Shaping a nanobody against a FeoA-like domain

A methionine lies on the exposed face of this target's small sheet, flanked by a proline-bearing loop and an edge strand that runs beside a helix. The target is a ferrous iron transporter FeoA-like domain-containing protein from Methanocorpusculum, and the binder is a nanobody. Every structure and binding effect here is a computed prediction and may be mistaken.

Target sequence: MQNASVRLCDIPAGRSASVLGFIDGTNFGFRSRLLELGLTRGCRVRVTGCAPLGDPMMISVRGCQLAIRKDDAADICVAAV

Starting nanobody: EVQLVESGGGLVQAGDSLRLSCTASGRTFSIAPMAWFRQAPGKEREFVSVIFLDSGLTDYADSVRGRFSISADSAKNTVYLQMNSLKPEDTAVYYCAVIVRGPVYIVNRPEGYDHWGQGTQVTVSS

Numbering is sequential along each chain, not by an antibody scheme. The nanobody's CDR3 follows the target's edge strand, Cys64 to Ile68, while CDR2 lies near the target's Met58 and the adjoining loop. Each round makes substitutions in the baseline, the best nanobody so far.

Q: Binder Leu57 in CDR2 rests on target Cys50, Ala51 and Met58, and Tyr105 in CDR3 lies against target Ala67, with a hydrogen bond between their backbones. Is p.Leu57Val with p.Tyr105Phe predicted to be favourable or unfavourable for binding?

A: Strongly unfavourable. The variant cannot be placed reliably on the target. A shortened side chain and a missing hydroxyl could each matter, and this round cannot separate them.

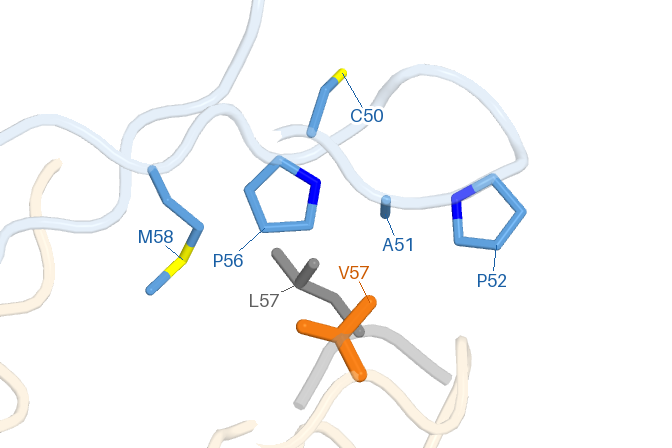
The p.Leu57Val site near target Cys50, Ala51 and Met58, with the old side chain gray, the new one orange and target residues blue. Dashes in these pictures mark polar contacts in a single prediction; some don't hold up in repeat predictions, and the text doesn't count them.

Q: Binder Val107 in CDR3 touches target Met58 and Gln65 and shares a backbone hydrogen bond with Gln65. We need a predicted binder at least as good as the baseline. Does p.Val107Met clear that bar?

A: No, it falls short. Methionine keeps those contacts and adds target Leu66 and Ala67. Elsewhere, binder Pro103 gains target Asp72, binder Val104 trades target Arg33 for Leu37, and binder Phe52 leaves target Met58. In this setting, accommodating the longer side chain may cost more than it earns.

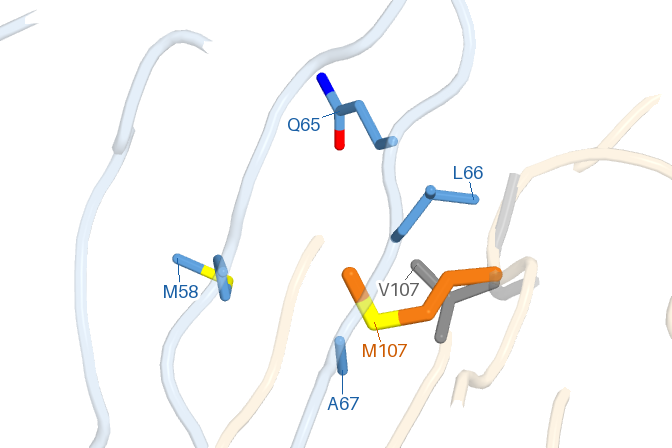
The p.Val107Met substitution beside target Met58, Gln65, Leu66 and Ala67.

Q: Binder Tyr105 meets target Ala67 through both packing and a backbone bond. Is p.Tyr105Asp predicted to be better, worse or a tie?

A: Worse. The backbone bond survives but the packing goes, probably because a short, charged side chain covers an alanine poorly.

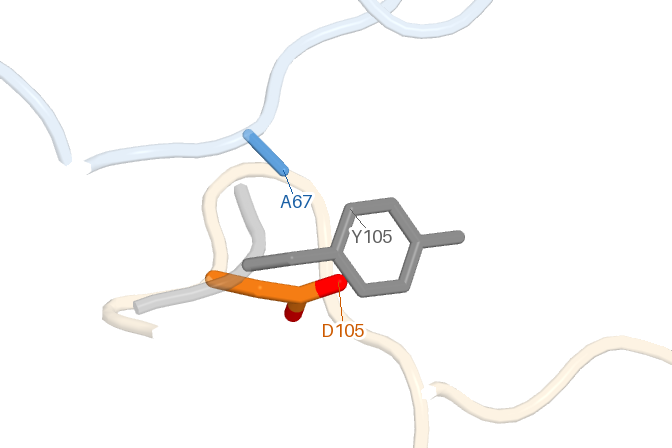
The p.Tyr105Asp substitution next to target Ala67.

Q: Binder Ile31 in CDR1 grazes target Arg69. Asn108 in CDR3 hydrogen-bonds to the backbone of target Gly63 and Gln65 and nestles against Cys64 and Gln65. Should p.Ile31Glu with p.Asn108Leu favour or disfavour binding in the model?

A: It disfavours binding heavily, and no dependable complex emerges. Leucine's side chain cannot form hydrogen bonds, which makes it a suspect, though the glutamate arrives with it.

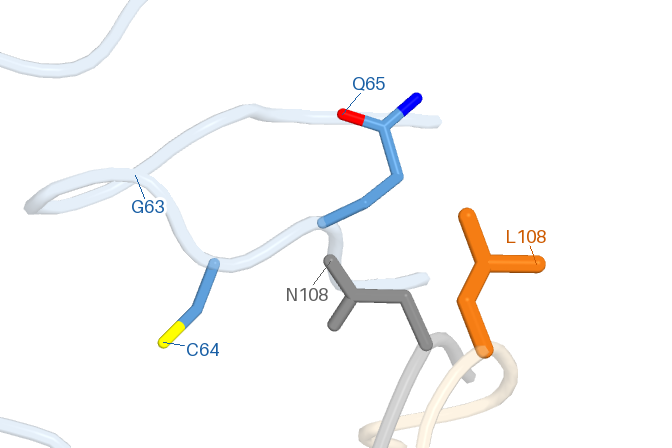
The p.Asn108Leu site with target Gly63, Cys64 and Gln65.

Q: Now p.Tyr105Phe comes alone, removing only the hydroxyl from the binder residue that lies on target Ala67. Is it expected to match the baseline at least?

A: No, it falls below. Packing and backbone bond both remain, so the contacts do not explain the loss. The drop is milder than in the first round, suggesting that p.Leu57Val added to the damage there.

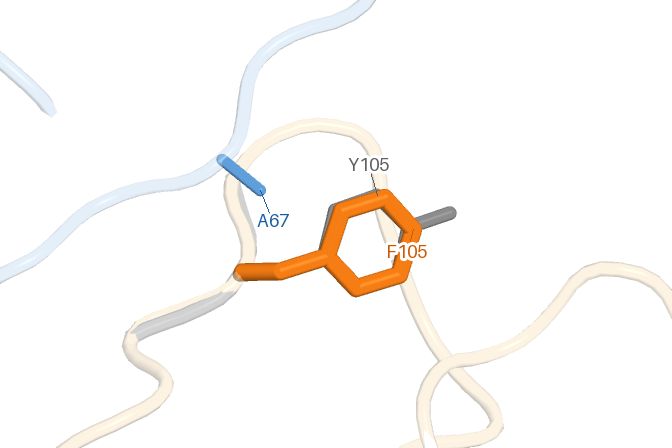
The p.Tyr105Phe substitution next to target Ala67.

Q: Binder Pro103 in CDR3 leans on Phe30 of the target's helix, and Val107 sits on target Met58 and Gln65. Which predicted tag fits p.Pro103Gly with p.Val107Ile: better, worse or tie?

A: Worse, with the binding position left uncertain. Glycine may loosen the loop while giving up proline's nonpolar ring, or isoleucine may fit poorly along the strand.

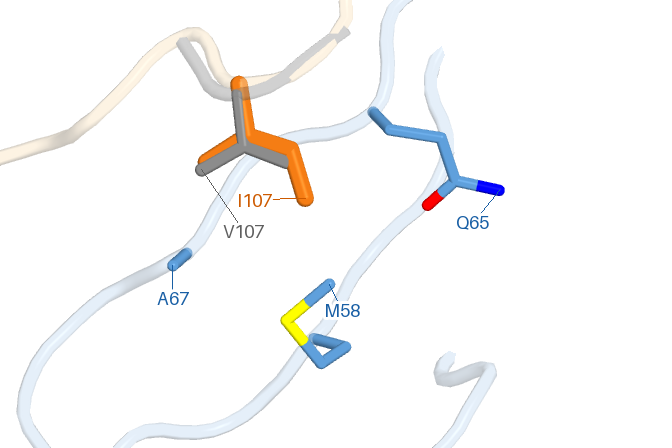
The p.Val107Ile site near target Met58, Gln65 and Ala67.

Q: Binder Ile31 has only a glancing contact with target Arg69. Taken alone, is p.Ile31Glu favourable or unfavourable for predicted binding?

A: Neither; it looks neutral. Glutamate stays just as peripheral, and the opposite charges form no steady salt bridge. This points to p.Asn108Leu as the likely cause of the fourth round's loss.

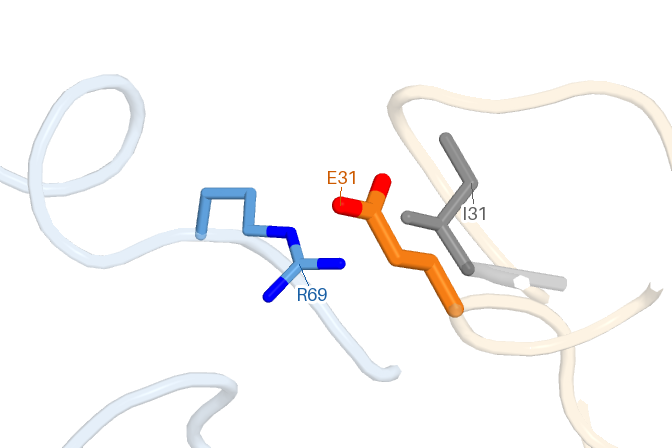
The p.Ile31Glu substitution near target Arg69.

Q: Binder Ile106 in CDR3 fits against target Leu37 in the helix and Leu66 in the strand. Does the modelled binding of p.Ile106Leu reach the baseline's level?

A: Yes, and surpasses it, so this variant becomes the baseline. Leucine keeps target Leu66 and exchanges Leu37 for Cys64. It is the same size as isoleucine but branches farther from the backbone, which seems to suit the strand side of this nonpolar patch.

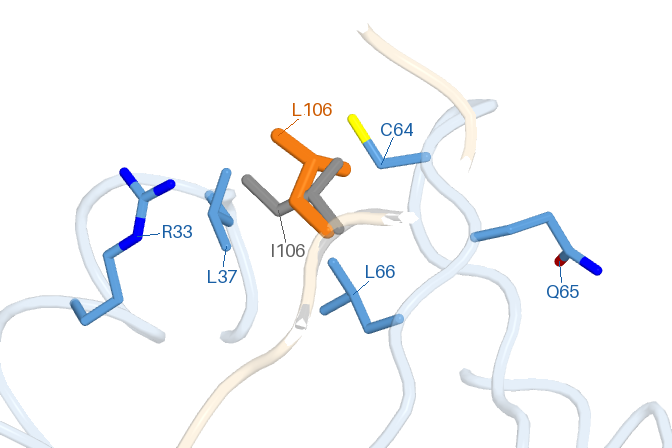
The p.Ile106Leu substitution among target Leu37, Cys64 and Leu66.

Q: With Leu106 beside it, binder Val107 touches target Gln65 and keeps its backbone bond there. On this baseline, is p.Val107Met predicted to be better, worse or tied?

A: Worse. Methionine retains the bond and extends to target Met58 and Ala67. Again binder Pro103 picks up target Asp72, and Val104 exchanges target Arg33 for Leu37. That repeated shift at the loop tip may offset the added packing.

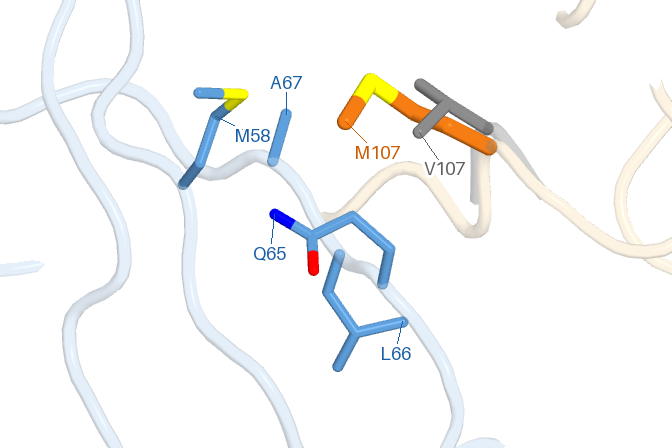
The p.Val107Met substitution with target Met58, Gln65, Leu66 and Ala67.

Q: Binder Val104 in CDR3 tucks among target Phe30, Arg33, Leu34, Leu66 and Ile68, while Tyr105 covers target Ala67. Is p.Val104Tyr with p.Tyr105Trp expected to help or hurt binding?

A: It hurts badly. Tyr104 gains target Leu37 but loses Ile68, while Trp105 keeps its hold on target Ala67 and spreads to Ile68 and Arg69. A salt bridge between binder Asp54 and target Arg69 disappears. The larger rings plausibly crowd the site, though neither is tested alone.

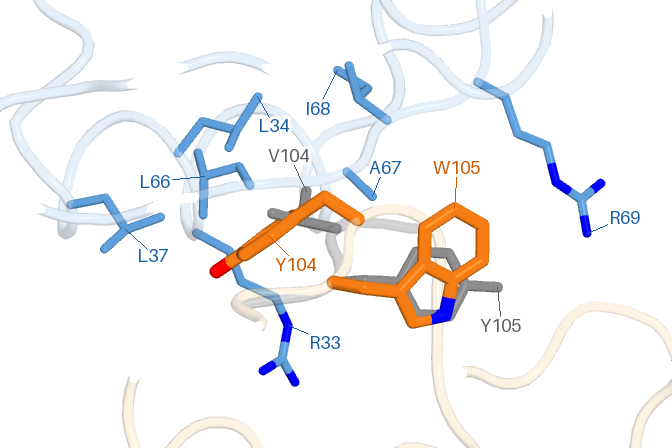
The p.Val104Tyr and p.Tyr105Trp substitutions near target Arg33, Leu34, Leu37, Ala67, Ile68 and Arg69.

Q: Binder Ser55 in CDR2 only brushes the target's loop at Ala51, Pro52, Asp55 and Pro56. Does p.Ser55Glu meet the bar set by the baseline's predicted binding?

A: Yes, and exceeds it, giving a new baseline. Glutamate settles against target Ala51 and Pro56, so its longer carbon chain may matter more than its charge. The salt bridge from binder Asp54 to target Arg69 is lost here too, and so appears dispensable.

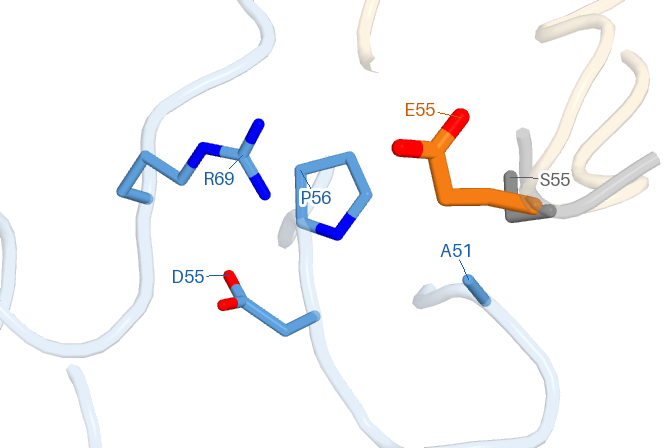
The p.Ser55Glu substitution near target Ala51, Asp55, Pro56 and Arg69.

Q: Binder Phe52 in CDR2 covers target Pro56, Met58 and Ala67, and Val107 contacts target Met58 and Gln65. Does p.Phe52Arg with p.Val107Ile come out better, worse or tied in the prediction?

A: Far worse. Arginine abandons the packing and brings its positive charge close to target Arg69, while Ile107 retains only the backbone bond to target Gln65. Binder Leu57 also slips off target Cys50 and Ala51. Repulsion and lost nonpolar cover are both plausible causes, and neither substitution is isolated.

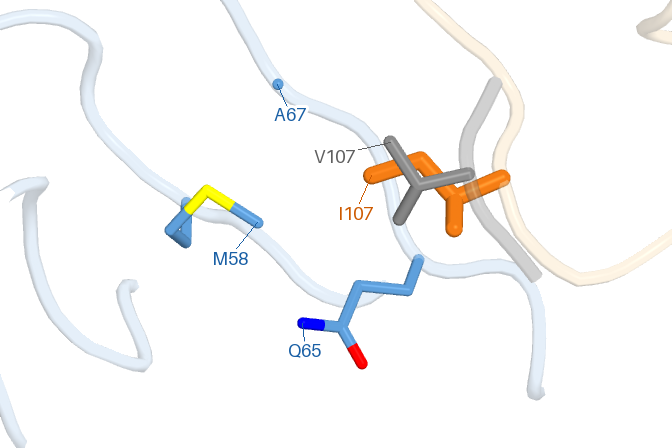
The p.Val107Ile site beside target Met58, Gln65 and Ala67.

Q: Binder Pro33 in CDR1 has no lasting contact with the target, while Val107 still lies on target Met58 and Gln65. Is p.Pro33Ala with p.Val107Met favourable or unfavourable for computed binding?

A: Favourable, and both enter the baseline. Ala33 stays off the target. Met107 spans target Met58, Gln65, Leu66 and Ala67 with its backbone bond intact, and the earlier shift at the loop tip does not recur. Binder Asp59 gains target Met58, although binder Ile31, Phe52 and Glu55 lose target Arg69, Pro56 and Ala51, respectively. Alanine may give methionine room, but Glu55 is also new since methionine's earlier losses, so the credit cannot be assigned.

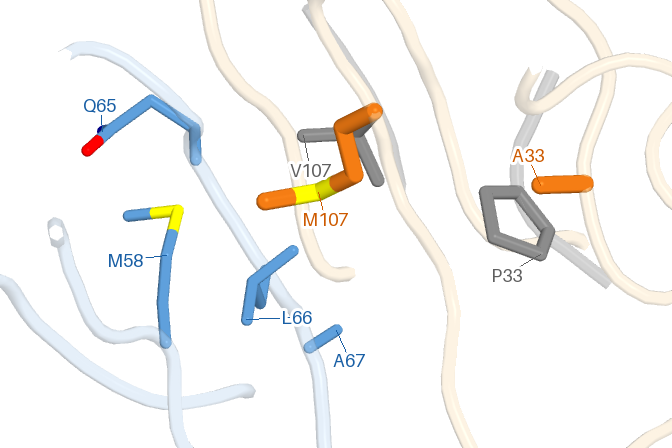
The p.Val107Met and p.Pro33Ala variant, with target Met58, Gln65, Leu66 and Ala67.

Q: Binder Asn108 bonds to the backbone of target Gly63 and Gln65 and fits against Cys64 and Gln65. Is p.Asn108Gly predicted to bind at least as well as the baseline?

A: No, it falls far short. Glycine merely skims target Gln65, and the hydrogen bonds vanish. Together with the leucine variant, this suggests that asparagine's amide anchors this end of CDR3.

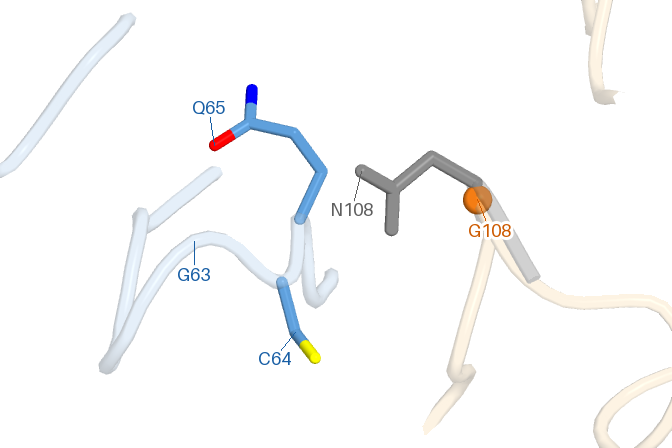
The p.Asn108Gly substitution at target Gly63, Cys64 and Gln65.

Q: Binder Leu57 lies across target Cys50, Ala51 and Met58. How does the prediction tag p.Leu57Thr: better, worse or tie?

A: Much worse. Threonine finds a hydrogen bond to the backbone of target Asp55 but gives up the packing. Like valine in the first round, it is short and branches early, so it probably cannot span this nonpolar surface.

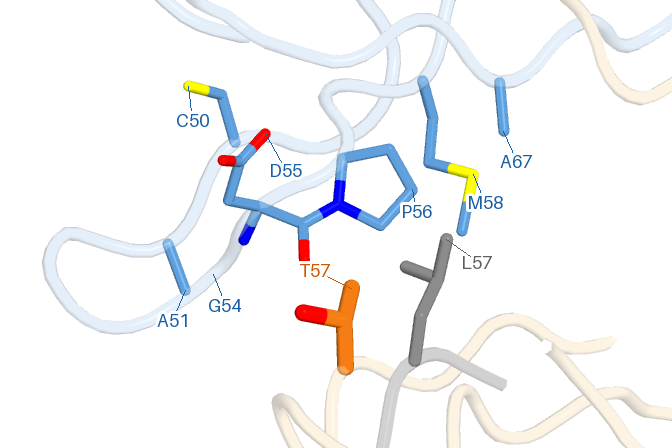
The p.Leu57Thr substitution near target Cys50, Ala51, Asp55 and Met58.

Q: In CDR2, binder Gly56 grazes target Pro52, and binder Thr58 grazes target Met58. Is p.Gly56Thr with p.Thr58Ser expected to be favourable or unfavourable for binding?

A: Unfavourable. Thr56 makes only faint contact along the target's loop, Ser58 has no stable partner, and binder Leu57, between them, loses target Cys50. Either change may disturb the backbone shape that presents the leucine.

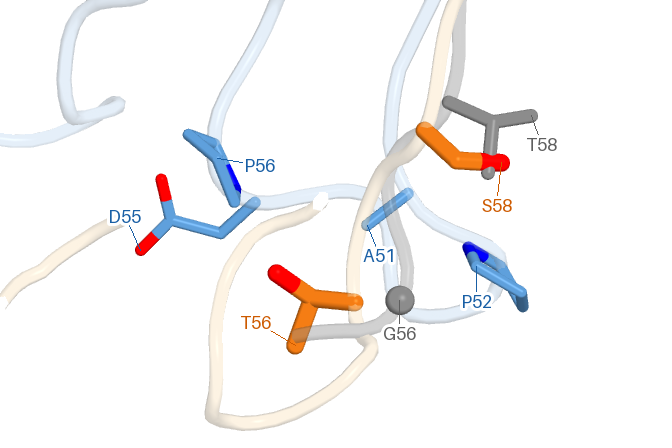
The p.Gly56Thr and p.Thr58Ser variant, with target Ala51, Pro52, Asp55 and Pro56.

Q: Binder Gly56 sits at the fringe of target Pro52, and Tyr105 rests on target Ala67 with its backbone bond. Does p.Gly56Met with p.Tyr105Leu hold the baseline's level of predicted binding?

A: No, it drops far below, and its placement on the target is unresolved. Losing glycine's flexibility or tyrosine's ring could each be responsible, and both positions have featured in earlier losses.

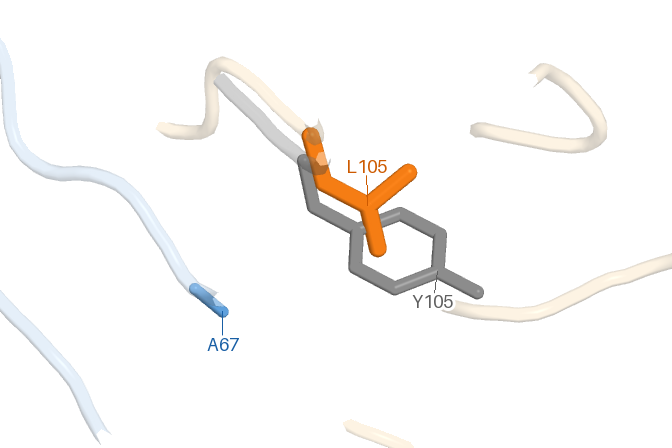
The p.Tyr105Leu site near target Ala67, with the variant overlaid on the baseline's pose.

The best design overall carries p.Pro33Ala, p.Ser55Glu, p.Ile106Leu and p.Val107Met. It is predicted to bind far better than the starting nanobody, and its interface is modelled with confidence.

Final nanobody: EVQLVESGGGLVQAGDSLRLSCTASGRTFSIAAMAWFRQAPGKEREFVSVIFLDEGLTDYADSVRGRFSISADSAKNTVYLQMNSLKPEDTAVYYCAVIVRGPVYLMNRPEGYDHWGQGTQVTVSS

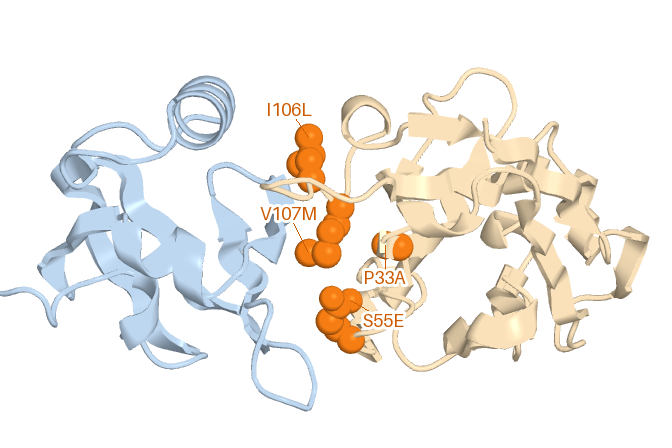
The whole final complex, with the target pale blue, the binder pale orange and the side chains that differ from the start as orange spheres.

The predictions favour a CDR3 paired with the target's edge strand, through backbone bonds from binder positions 105 and 107 to target Ala67 and Gln65. Tyrosine is preferred at 105, leucine at 106 against target Cys64 and Leu66, and asparagine at 108 to bond with the backbone of target Gly63 and Gln65. Methionine at 107 is favoured only in the design that also has Ala33 and Glu55. Toward the target's helix, the best design keeps compact, nonpolar Pro103 and Val104.

In CDR2, the predictions favour leucine at 57 over target Cys50, Ala51 and Met58, and glutamate at 55 against target Pro56. They also support keeping Phe52 and Gly56, although these are changed only in pairs. They argue against shortening binder residue 57, removing the amide at 108 or replacing Tyr105 and, less certainly, against enlarging 104 and 105 together or placing positive charge near target Arg69. Extra contacts appear to help only when the existing nonpolar fit and backbone bonds are preserved.